Client: The target is a heme-binding protein from Streptomyces: MRGSVTVLDAGGHLLGFRRDDAAVLISGETSTRKAYTALQLDTPTADLVELVRPDGLFHTLPTALDRPLLFLAGGVPLHRDGRLIGAIGFGGGAPEQDHRIVTAAIAEADLA

My starting antibody Fv, numbered sequentially along each chain, is: VH: DVQLQESGPSLVKPSQTLSLTCSVTGDSVRSSLWSWIRKFPGNRLEYMGYVMSPRLKGYNPSLKSRISITRDTSKNQYYLDLNSVTTEDTATYYCANGSLEYWGQGTLVTVSA VL: DIVLTQSPATLSVTPGNSVSLSCRASQSIDKRLHWYQQKSHESPRLLIKYANRLESGIPSRFSGSGSGTDFTLSINSVETEDFGMYFCQQSYELPLTFGGGTKLEIK

Computed backbone of the complex, before any changes:
Amino acid sequence: MRGSVTVLDAGGHLLGFRRDDAAVLISGETSTRKAYTALQLDTPTADLVELVRPDGLFHTLPTALDRPLLFLAGGVPLHRDGRLIGAIGFGGGAPEQDHRIVTAAIAEADLA
Amino acid sequence: DVQLQESGPSLVKPSQTLSLTCSVTGDSVRSSLWSWIRKFPGNRLEYMGYVMSPRLKGYNPSLKSRISITRDTSKNQYYLDLNSVTTEDTATYYCANGSLEYWGQGTLVTVSA
Amino acid sequence: DIVLTQSPATLSVTPGNSVSLSCRASQSIDKRLHWYQQKSHESPRLLIKYANRLESGIPSRFSGSGSGTDFTLSINSVETEDFGMYFCQQSYELPLTFGGGTKLEIK
């Protein structure tokens, strides 16, 4: 699937960004917001989806904060030696496919 | 088939820190939200707080800065630390998942000199 | 915090009769109200979630109703194993809160 990838450091600063020539333009923003969300909550965005549904425990969270959060799968925090060092996000495909893309990239880079 | 089991001391002296462990089997601590609840003498239940990740946790305001809930994903455990306890903290402590569907068996902690 | 007020505090019933337990919320919580049973020396057991959804493995003699602020747990033809404490719990906002309980006892 064609899309965009965003990598943030632990402070939320951009470390890397790439958009495929054929990726939809919004994929850059969604990849960045997924990375930001995963970083801020130190949680894969895939694990947050059910919590923010209307019957979920955090059902008010998507509208409660004036922050660029995006609760779609495809964002994952990055750790080294148990420490949060950043986050990665992918946008442009189905959310579950975006999640598989970033988890495969993390496994290849030996980052968790 | 999720199972939770509390462990820790049954007797704690006033002013000390109460530390409890919840061991989880049948699910990963990393991927879910986990809670602590306590039941006082007289059948009053109090939700204490939750943890999902180091940056996604929340505590009952009634406990203010005395409470800390943490996890260790490598051991598949999460923890309760309650500082500066008094006899008012004598209760049965339960660990449970986020929806409070699965509960541990509970552990009675008595705070006494 | 959302306060849940349960009534009556104690309910005496002869097995075979039916009962209703009340839970009132201090503000509207839609249908985010759950019912638990707790017997002596046991953990709470979830019976009903979201006001009226019976949990798997719970006998059909248990049912729940209500929305907003007023909720009812009904037990048709009470059996001897039903005696114990019953708690309501809201999940509308954090902190999660529980009612003070109703003790169901043999008459």
């Amino acid at each position: 699937m064609r899309g965009s990838v965003t990598v943030l450091d632990a402070g939320g600063h951009l470390l890397g960004f790439r958009r495929d020539d054929a990726a939809v333009l919004i994929s850059g923003e969604t990849s960045t917001r997924k990375a930001y969300t995963a970083l801020q909550l130190d949680t894969p965005t895939a694990d947050l989806v059910e919590l923010v549904r209307p019957d979920g425990l955090f059902h008010t969270l998507p509208t409660a904060l004036d922050r660029p959060l995006l609760f779609l799968a495809g964002g994952v925090p990055l750790h080294r030696d148990g420490r949060l060092i950043g986050a990665i996000g992918f946008g442009g495909g189905a959310p579950e496919q975006d999640h598989r893309i970033v988890t495969a990239a993390i496994a290849e880079a030996d980052l968790a | 088939d999720v199972q939770l089991q509390e462990s820790g001391p049954s007797l704690v002296k006033p002013s000390q820190t109460l530390s409890l462990t919840c061991s989880v089997t049948g699910d990963s601590v990393r991927s879910s939200l986990w809670s602590w609840i306590r039941k006082f003498p007289g059948n009053r239940l109090e939700y204490m707080g939750y943890v999902m990740s180091p940056r996604l946790k929340g505590y009952n305001p009634s406990l203010k800065s005395r409470i800390s809930i943490t996890r260790d994903t490598s051991k598949n455990q999460y923890y309760l630390d309650l500082n500066s306890v008094t006899t008012e903290d004598t209760a049965t402590y339960y660990c449970a998942n986020g929806s409070l569907e699965y509960w541990g068996q509970g552990t009675l902690v008595t705070v006494s000199a | 915090d959302i306060v849940l007020t349960q009534s009556p505090a104690t309910l005496s019933v002869t097995p075979g009769n039916s009962v209703s337990l009340s839970c009132r919320a201090s503000q509207s919580i839609d249908k985010r109200l759950h019912w638990y049973q707790q017997k002596s020396h046991e953990s709470p057991r979830l019976l009903i979630k979201y006001a009226n959804r019976l949990e798997s493995g719970i006998p059909s003699r248990f049912s729940g109703s209500g929305s907003g602020t007023d909720f009812t747990l009904s037990i048709n033809s009470v059996e001897t194993e039903d005696f114990g404490m019953y708690f309501c719990q809201q999940s509308y906002e954090l902190p999660l809160t529980f009612g003070g309980g109703t003790k169901l006892e043999i008459k």

Consultant: All structures and binding effects here are predictions and may be mistaken.

Client: What does VH p.Ser99Tyr + VL p.Tyr50His do?

Consultant: It is predicted to improve binding and becomes the working design. VH Ser99, in CDR-H3, has no steady contact, whereas tyrosine lies against target Leu51, Gly56 and Leu57 and hydrogen-bonds to the Leu57 backbone. VL His50 still touches target Asp55 but loses the backbone hydrogen bond there, as VL Arg32 does at target Gly56. Covering the leucines with an aromatic ring plausibly outweighs those losses, though neither mutation is tested alone.

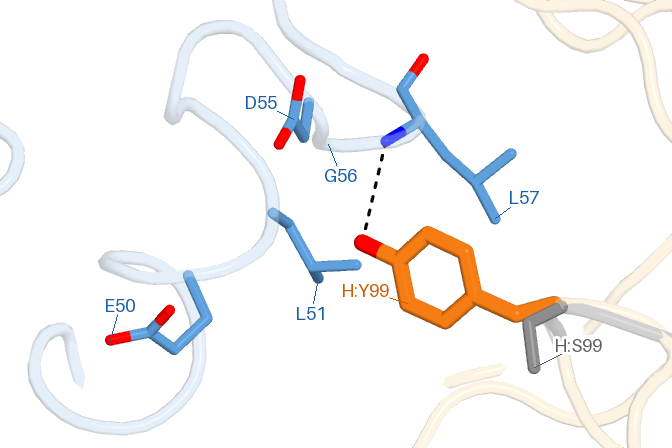
VH p.Ser99Tyr near target Leu51, Gly56 and Leu57, with the old side chain gray, the new one orange and target residues blue. Throughout, dashed lines are the polar contacts of just the one model drawn; some don't hold up in repeat predictions, and the text doesn't count them.

Client: And VH p.Ser53Arg + VL p.His50Arg?

Consultant: This is predicted to impair binding sharply. VH Ser53, in CDR-H2, hydrogen-bonds to target Thr43 and the backbones of Leu41 and Asp42. Arginine keeps only the Asp42 bond, and neighboring VH Met52 and Arg55 lose contacts, suggesting it is too bulky. VL Arg50 touches target Asp55 much as histidine does.

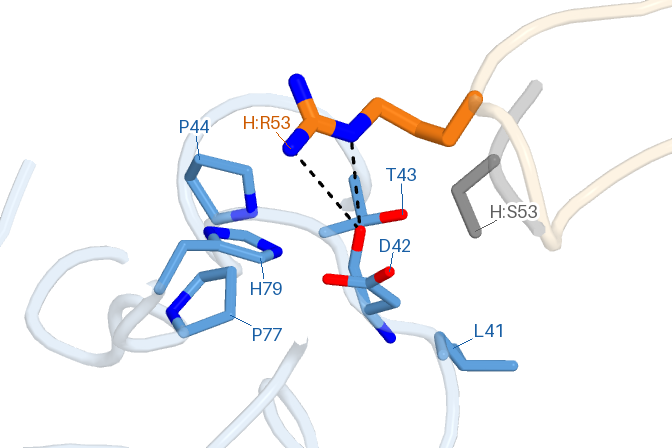
VH p.Ser53Arg beside target Leu41, Asp42 and Thr43.

Client: What about VH p.Tyr50Glu + p.Arg55Thr?

Consultant: The pair is predicted to impair binding severely, and no reliable complex emerges. In the working design, VH Tyr50 rests on target Phe58, while VH Arg55 hydrogen-bonds to the target Leu39 backbone and lies along Gln40, Leu41, Asp42 and Leu84. Glutamate probably suits the aromatic partner poorly, and threonine lacks arginine's reach.

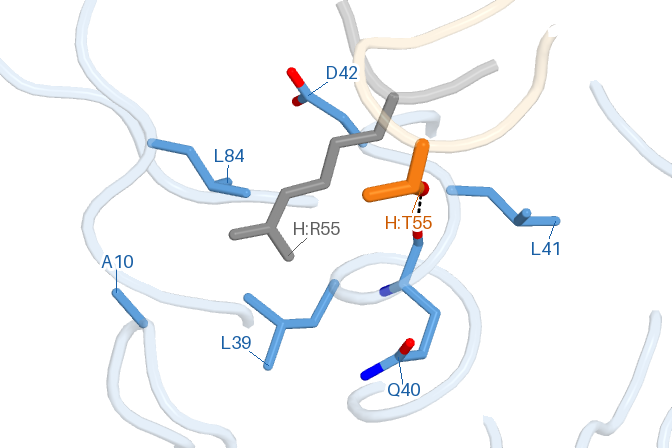
VH p.Arg55Thr with target Leu39 to Asp42 and Leu84.

Client: How does VH p.Tyr50Arg + p.Leu56Thr fare?

Consultant: It is predicted to impair binding greatly, with no trustworthy placement. Both original residues touch target Phe58, so making them charged or polar may strip that ring of its hydrophobic surroundings.

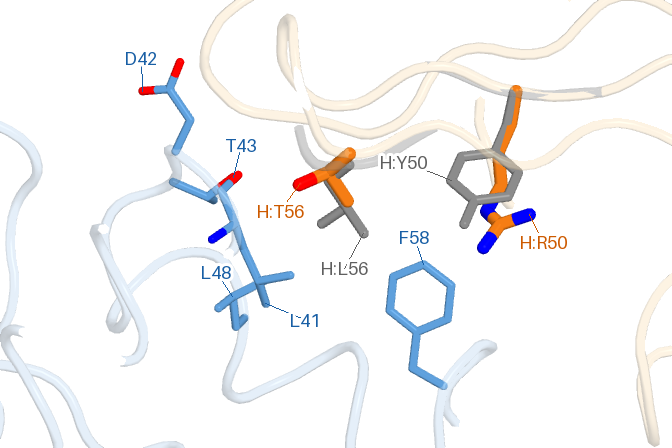
VH p.Tyr50Arg + p.Leu56Thr near target Leu41 and Phe58, with the variant laid onto the earlier design's pose.

Client: What happens with VH p.Ser53Ala + VL p.Leu94Val?

Consultant: These are predicted to impair binding heavily, leaving the complex uncertain. Alanine lacks the hydroxyl that VH Ser53 offers the target's Leu41 to Thr43 stretch, so smallness alone may not suffice. Valine, shorter than VL Leu94, may also fall short of target Phe58.

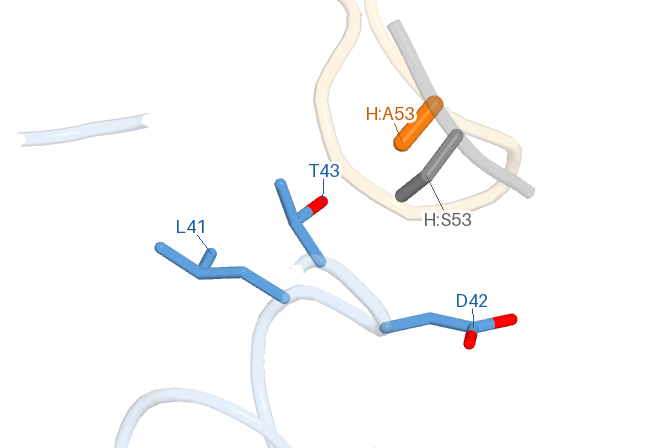
VH p.Ser53Ala beside target Leu41, Asp42 and Thr43.

Client: And VL p.Ser91Gly + p.Leu94Ala, in CDR-L3?

Consultant: This variant is predicted to impair binding. VL position 91 merely goes from brushing target Leu57 to brushing His59, but VL Ala94 loses leucine's contact with target Phe58. That lost packing is the likelier cause, and new contacts from VL Arg32 to target Asp55 and Gly56 apparently do not compensate.

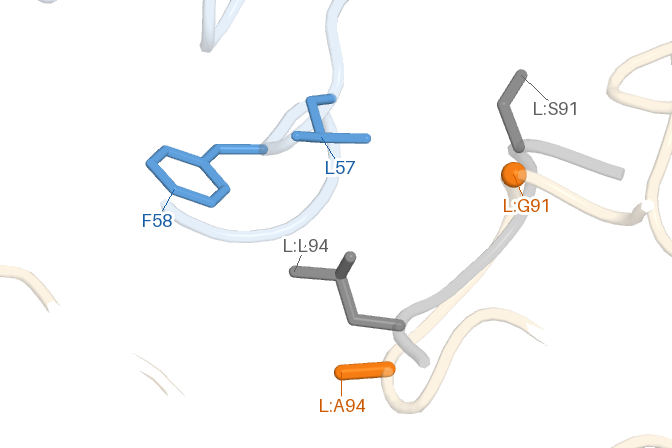
VL p.Ser91Gly + p.Leu94Ala near target Leu57 and Phe58.

Client: What of VH p.Tyr50Phe + p.Arg55Ala?

Consultant: Together they are predicted to impair binding markedly. VH Phe50 preserves the contact with target Phe58, whereas VH Ala55 touches only target Leu41 and loses the Leu39 hydrogen bond. That points toward the missing arginine.

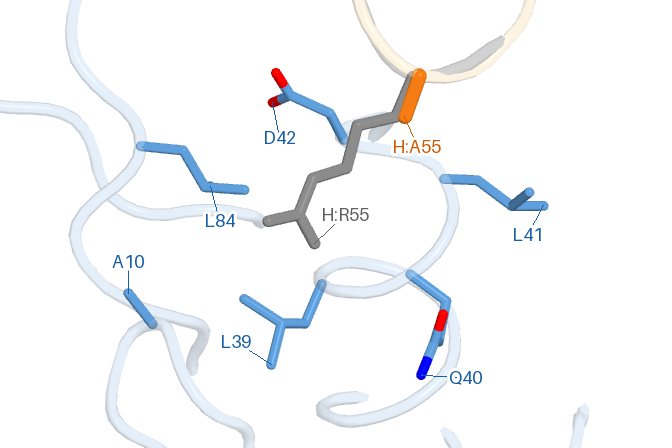
VH p.Arg55Ala with target Leu39 to Asp42 and Leu84.

Client: How about VH p.Leu33Glu + p.Leu56Ile?

Consultant: It is predicted to impair binding badly, and the antibody cannot be placed with confidence. VH Leu33, in CDR-H1, sits against target Leu57 and Phe58, where burying a carboxylate should be costly. Isoleucine keeps VH position 56 hydrophobic, but its different branching could also disturb packing on target Phe58.

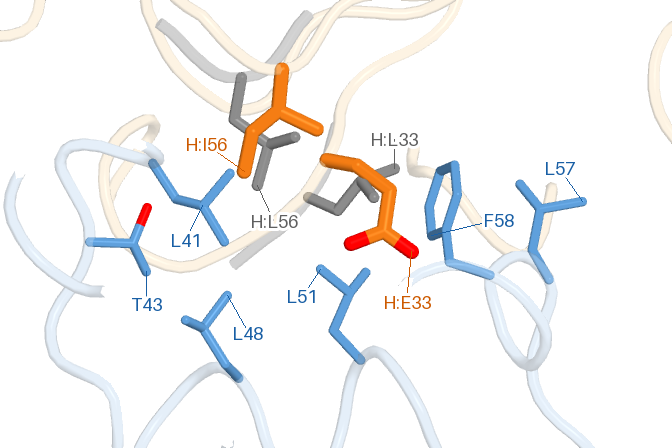
VH p.Leu33Glu + p.Leu56Ile near target Leu57 and Phe58.

Client: What does VH p.Arg55Lys + p.Gly98Glu give?

Consultant: This is predicted to impair binding substantially. VH Lys55 keeps the charge and still touches target Leu41 and Asp42, but loses Leu39, Gln40 and Leu84, so arginine's length and guanidinium group may matter. VH Glu98 grazes target Leu51 and Leu57 and may crowd VH Tyr99, which loses its Leu51 contact and Leu57 hydrogen bond.

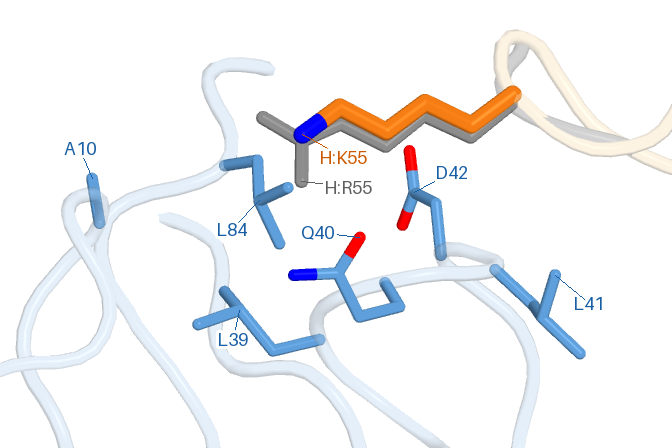
VH p.Arg55Lys with target Leu39 to Asp42 and Leu84.

Client: And VH p.Ser31Tyr + p.Arg55Thr?

Consultant: The combination is predicted to impair binding strongly. VH Tyr31 settles against target Asp47, which serine only skims, but VH Thr55 retains just target Asp42. The added contact seems a poor exchange for arginine's broad footprint.

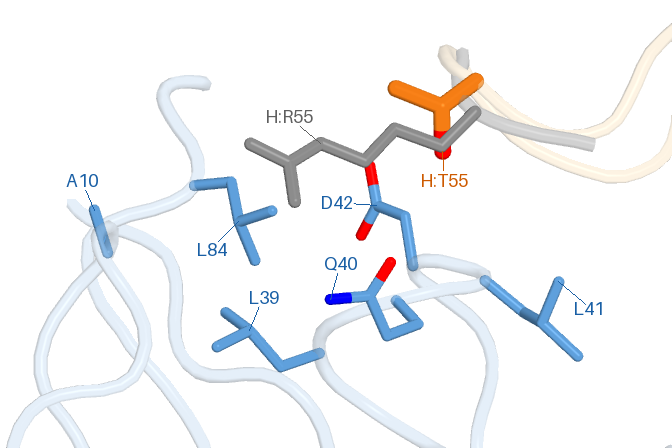
VH p.Arg55Thr with target Leu39 to Asp42 and Leu84.

Client: What about VH p.Arg55Asn + VL p.Arg32Tyr?

Consultant: These are predicted to impair binding severely, with no dependable structure. VL Arg32, in CDR-L1, normally hydrogen-bonds to the target Pro54 backbone and leans on His59. A rigid tyrosine may not reproduce that, and VH Asn55 is probably too short to reach target Leu39.

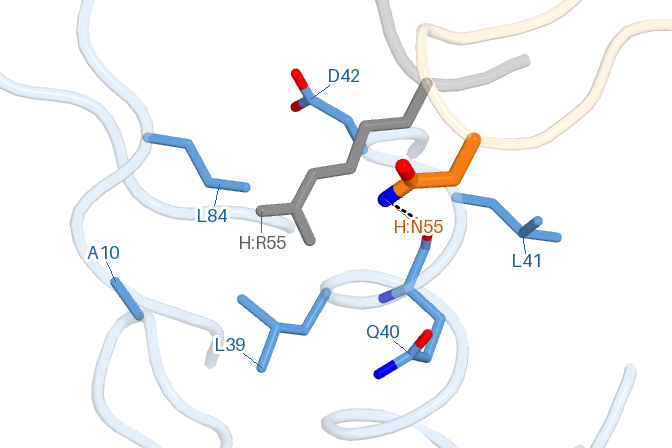
VH p.Arg55Asn with target Leu39 to Asp42 and Leu84.

Client: How does VH p.Gly98Leu + VL p.Arg32Glu come out?

Consultant: It is predicted to impair binding greatly, and the placement is unresolved. VL Glu32 cannot donate arginine's hydrogen bond to target Pro54 and would bring negative charge near Asp55. VH Gly98 only grazes target Leu57, but there may be little room for a side chain.

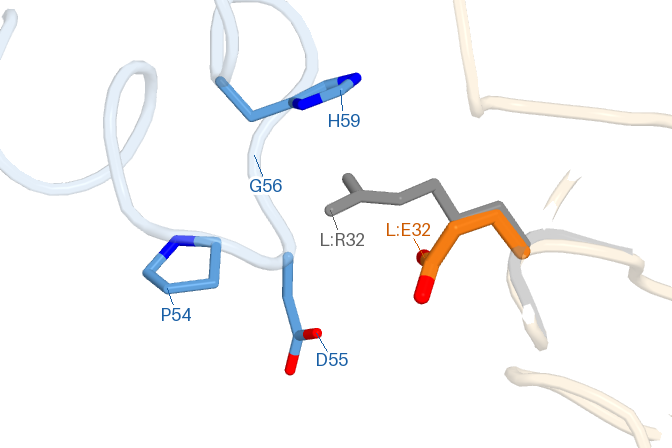
VL p.Arg32Glu near target Pro54, Asp55 and His59, with the variant laid onto the earlier design's pose.

Client: And VL p.Leu94Met + p.Pro95Leu?

Consultant: This pair is predicted to improve binding, so both join the working design. VL Met94 keeps target Phe58 and also reaches Leu57, a hydrophobic surface that should suit its flexible chain. VL position 95 has no steady contact before or after, but removing proline could reshape the loop and share the credit.

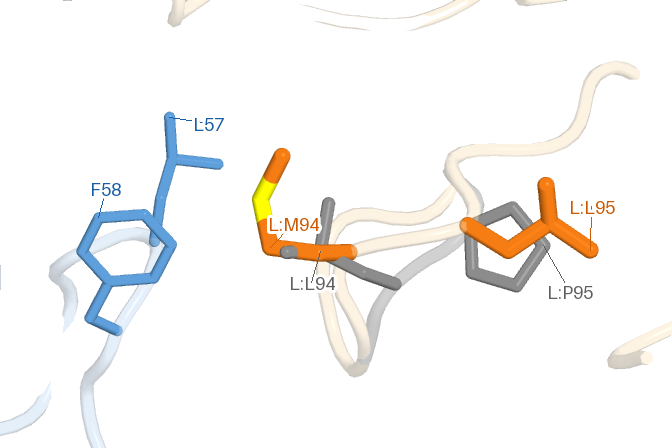
VL p.Leu94Met + p.Pro95Leu near target Leu57 and Phe58.

Client: What happens with VH p.Ser53His + p.Arg55Asn?

Consultant: They are predicted to impair binding sharply. VH His53 gives up serine's hydrogen bonds, instead touching target Thr43 and Pro44 and bonding to Asp47. VH Asn55 hydrogen-bonds to target Asp42 but loses arginine's other partners. The new bonds apparently cannot replace the hold on target Leu39 to Leu41.

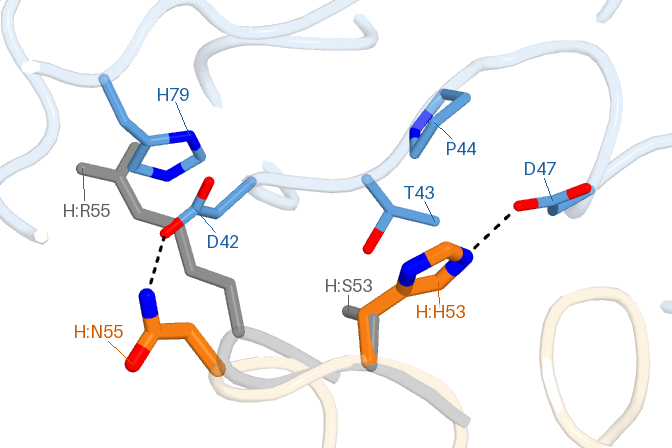
VH p.Ser53His + p.Arg55Asn near target Asp42, Thr43 and Asp47, with the old binder laid onto the new pose.

Client: What of VH p.Tyr50Arg + p.Leu56Ile?

Consultant: This is predicted to impair binding heavily, without a credible complex. VH position 56 stays hydrophobic this time, which casts suspicion on replacing VH Tyr50 with a charge beside target Phe58, although isoleucine is not cleared.

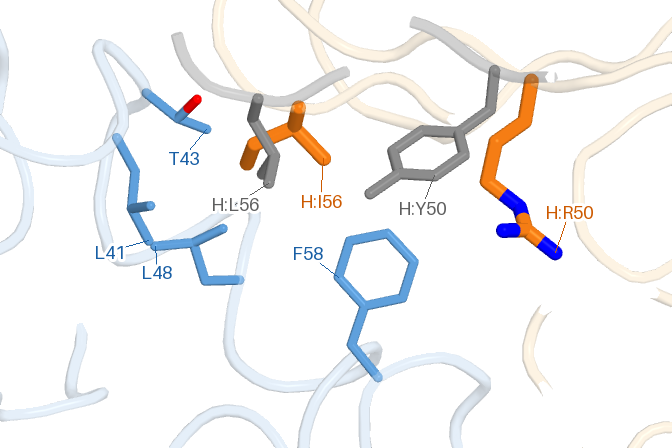
VH p.Tyr50Arg + p.Leu56Ile near target Leu41 and Phe58.

Client: How about VH p.Pro54Thr + p.Arg55Thr?

Consultant: It is predicted to impair binding, though less than the earlier variants lacking VH Arg55. VH Thr55 touches only target Leu41. VH Thr54 hydrogen-bonds to target Asp42, which proline barely reaches, and this may soften the loss.

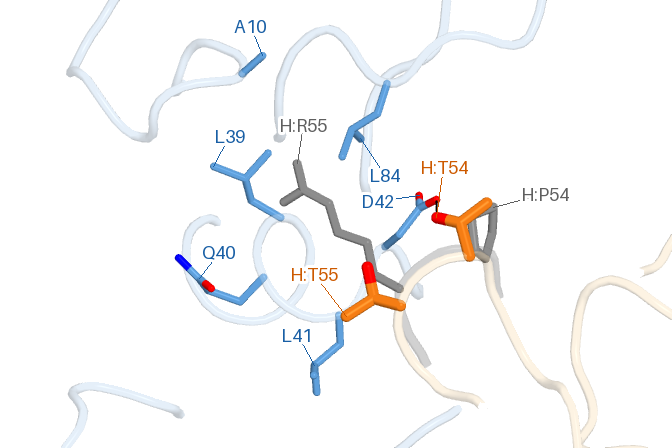
VH p.Pro54Thr + p.Arg55Thr with target Leu39 to Asp42 and Leu84.

Client: And VH p.Pro54Gln + VL p.Tyr92Asn?

Consultant: These are predicted to improve binding and enter the working design. VH Gln54, like proline, only brushes target Asp42. VL Asn92 gives up tyrosine's packing on target His59 but keeps the hydrogen bond to it, which comes from the antibody backbone. The contacts do not explain the gain.

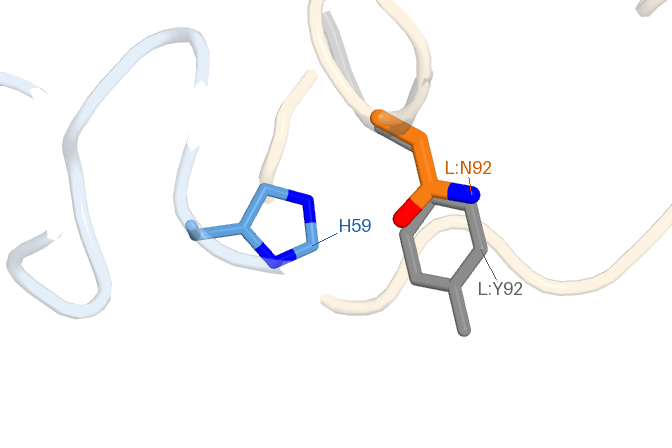
VL p.Tyr92Asn beside target His59.

Client: What does VH p.Met52Leu + VL p.Met94Leu do?

Consultant: This is predicted to impair binding. VH Met52 spans target Thr43, Asp47 and Leu51, while the shorter leucine reaches only Thr43, the likelier source of the loss. VL Leu94 still touches target Leu57 and Phe58, so reaching both does not require methionine in this loop.

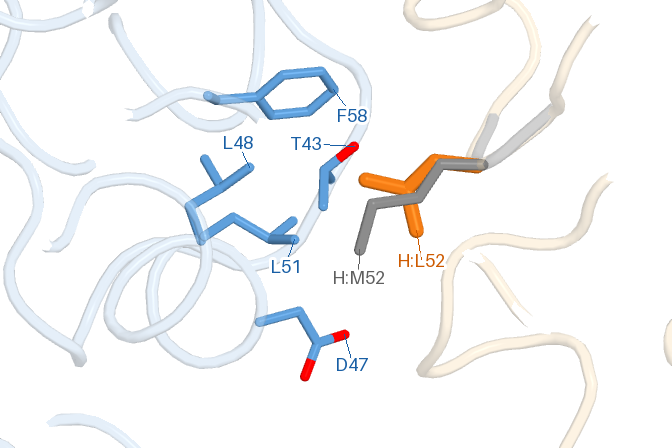
VH p.Met52Leu near target Thr43, Asp47 and Leu51.

Client: Which design is best overall?

Consultant: The one carrying VH p.Pro54Gln + p.Ser99Tyr and VL p.Tyr50His + p.Tyr92Asn + p.Leu94Met + p.Pro95Leu. It is predicted to improve binding greatly over the start, with a confidently modelled interface.

Its sequence is: VH: DVQLQESGPSLVKPSQTLSLTCSVTGDSVRSSLWSWIRKFPGNRLEYMGYVMSQRLKGYNPSLKSRISITRDTSKNQYYLDLNSVTTEDTATYYCANGYLEYWGQGTLVTVSA VL: DIVLTQSPATLSVTPGNSVSLSCRASQSIDKRLHWYQQKSHESPRLLIKHANRLESGIPSRFSGSGSGTDFTLSINSVETEDFGMYFCQQSNEMLLTFGGGTKLEIK

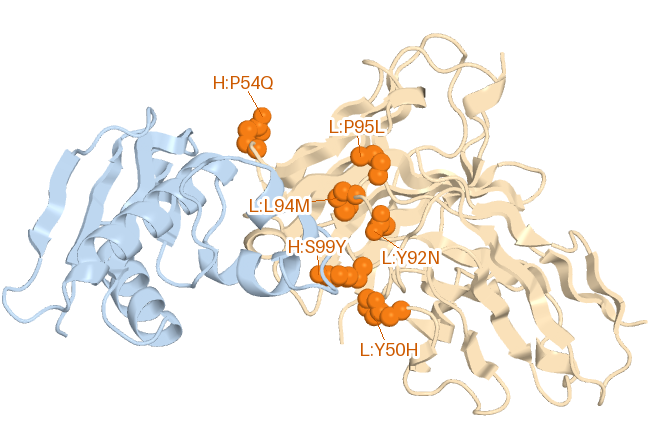
The whole final complex, with the target pale blue, the binder pale orange and side chains that differ from the start as orange spheres.

Client: So what does this target want from a binder?

Consultant: The predictions favor hydrophobic cover for target Leu57 and Phe58, supplied by VH Leu33, Tyr50, Leu56 and Tyr99 and VL Met94. VH Tyr99 adds a backbone hydrogen bond and, with the long VH Met52, covers target Leu51.

Along target Leu39 to Thr43, they favor a small hydrogen-bonding serine at VH 53 and a far-reaching arginine at VH 55. Around target Pro54, Asp55 and His59, the best model uses hydrogen bonds from VL Arg32 and the VL Asn92 backbone, packing from VL His50, and a salt bridge from VL Arg53 to Asp55.

They disfavor charges at VH 33 and 50, bulk at VH 53 and 98, shorter side chains at VH 52 and 55, small ones at VL 94, and replacing VL Arg32. Since every variant pairs two mutations, each of these preferences remains an inference.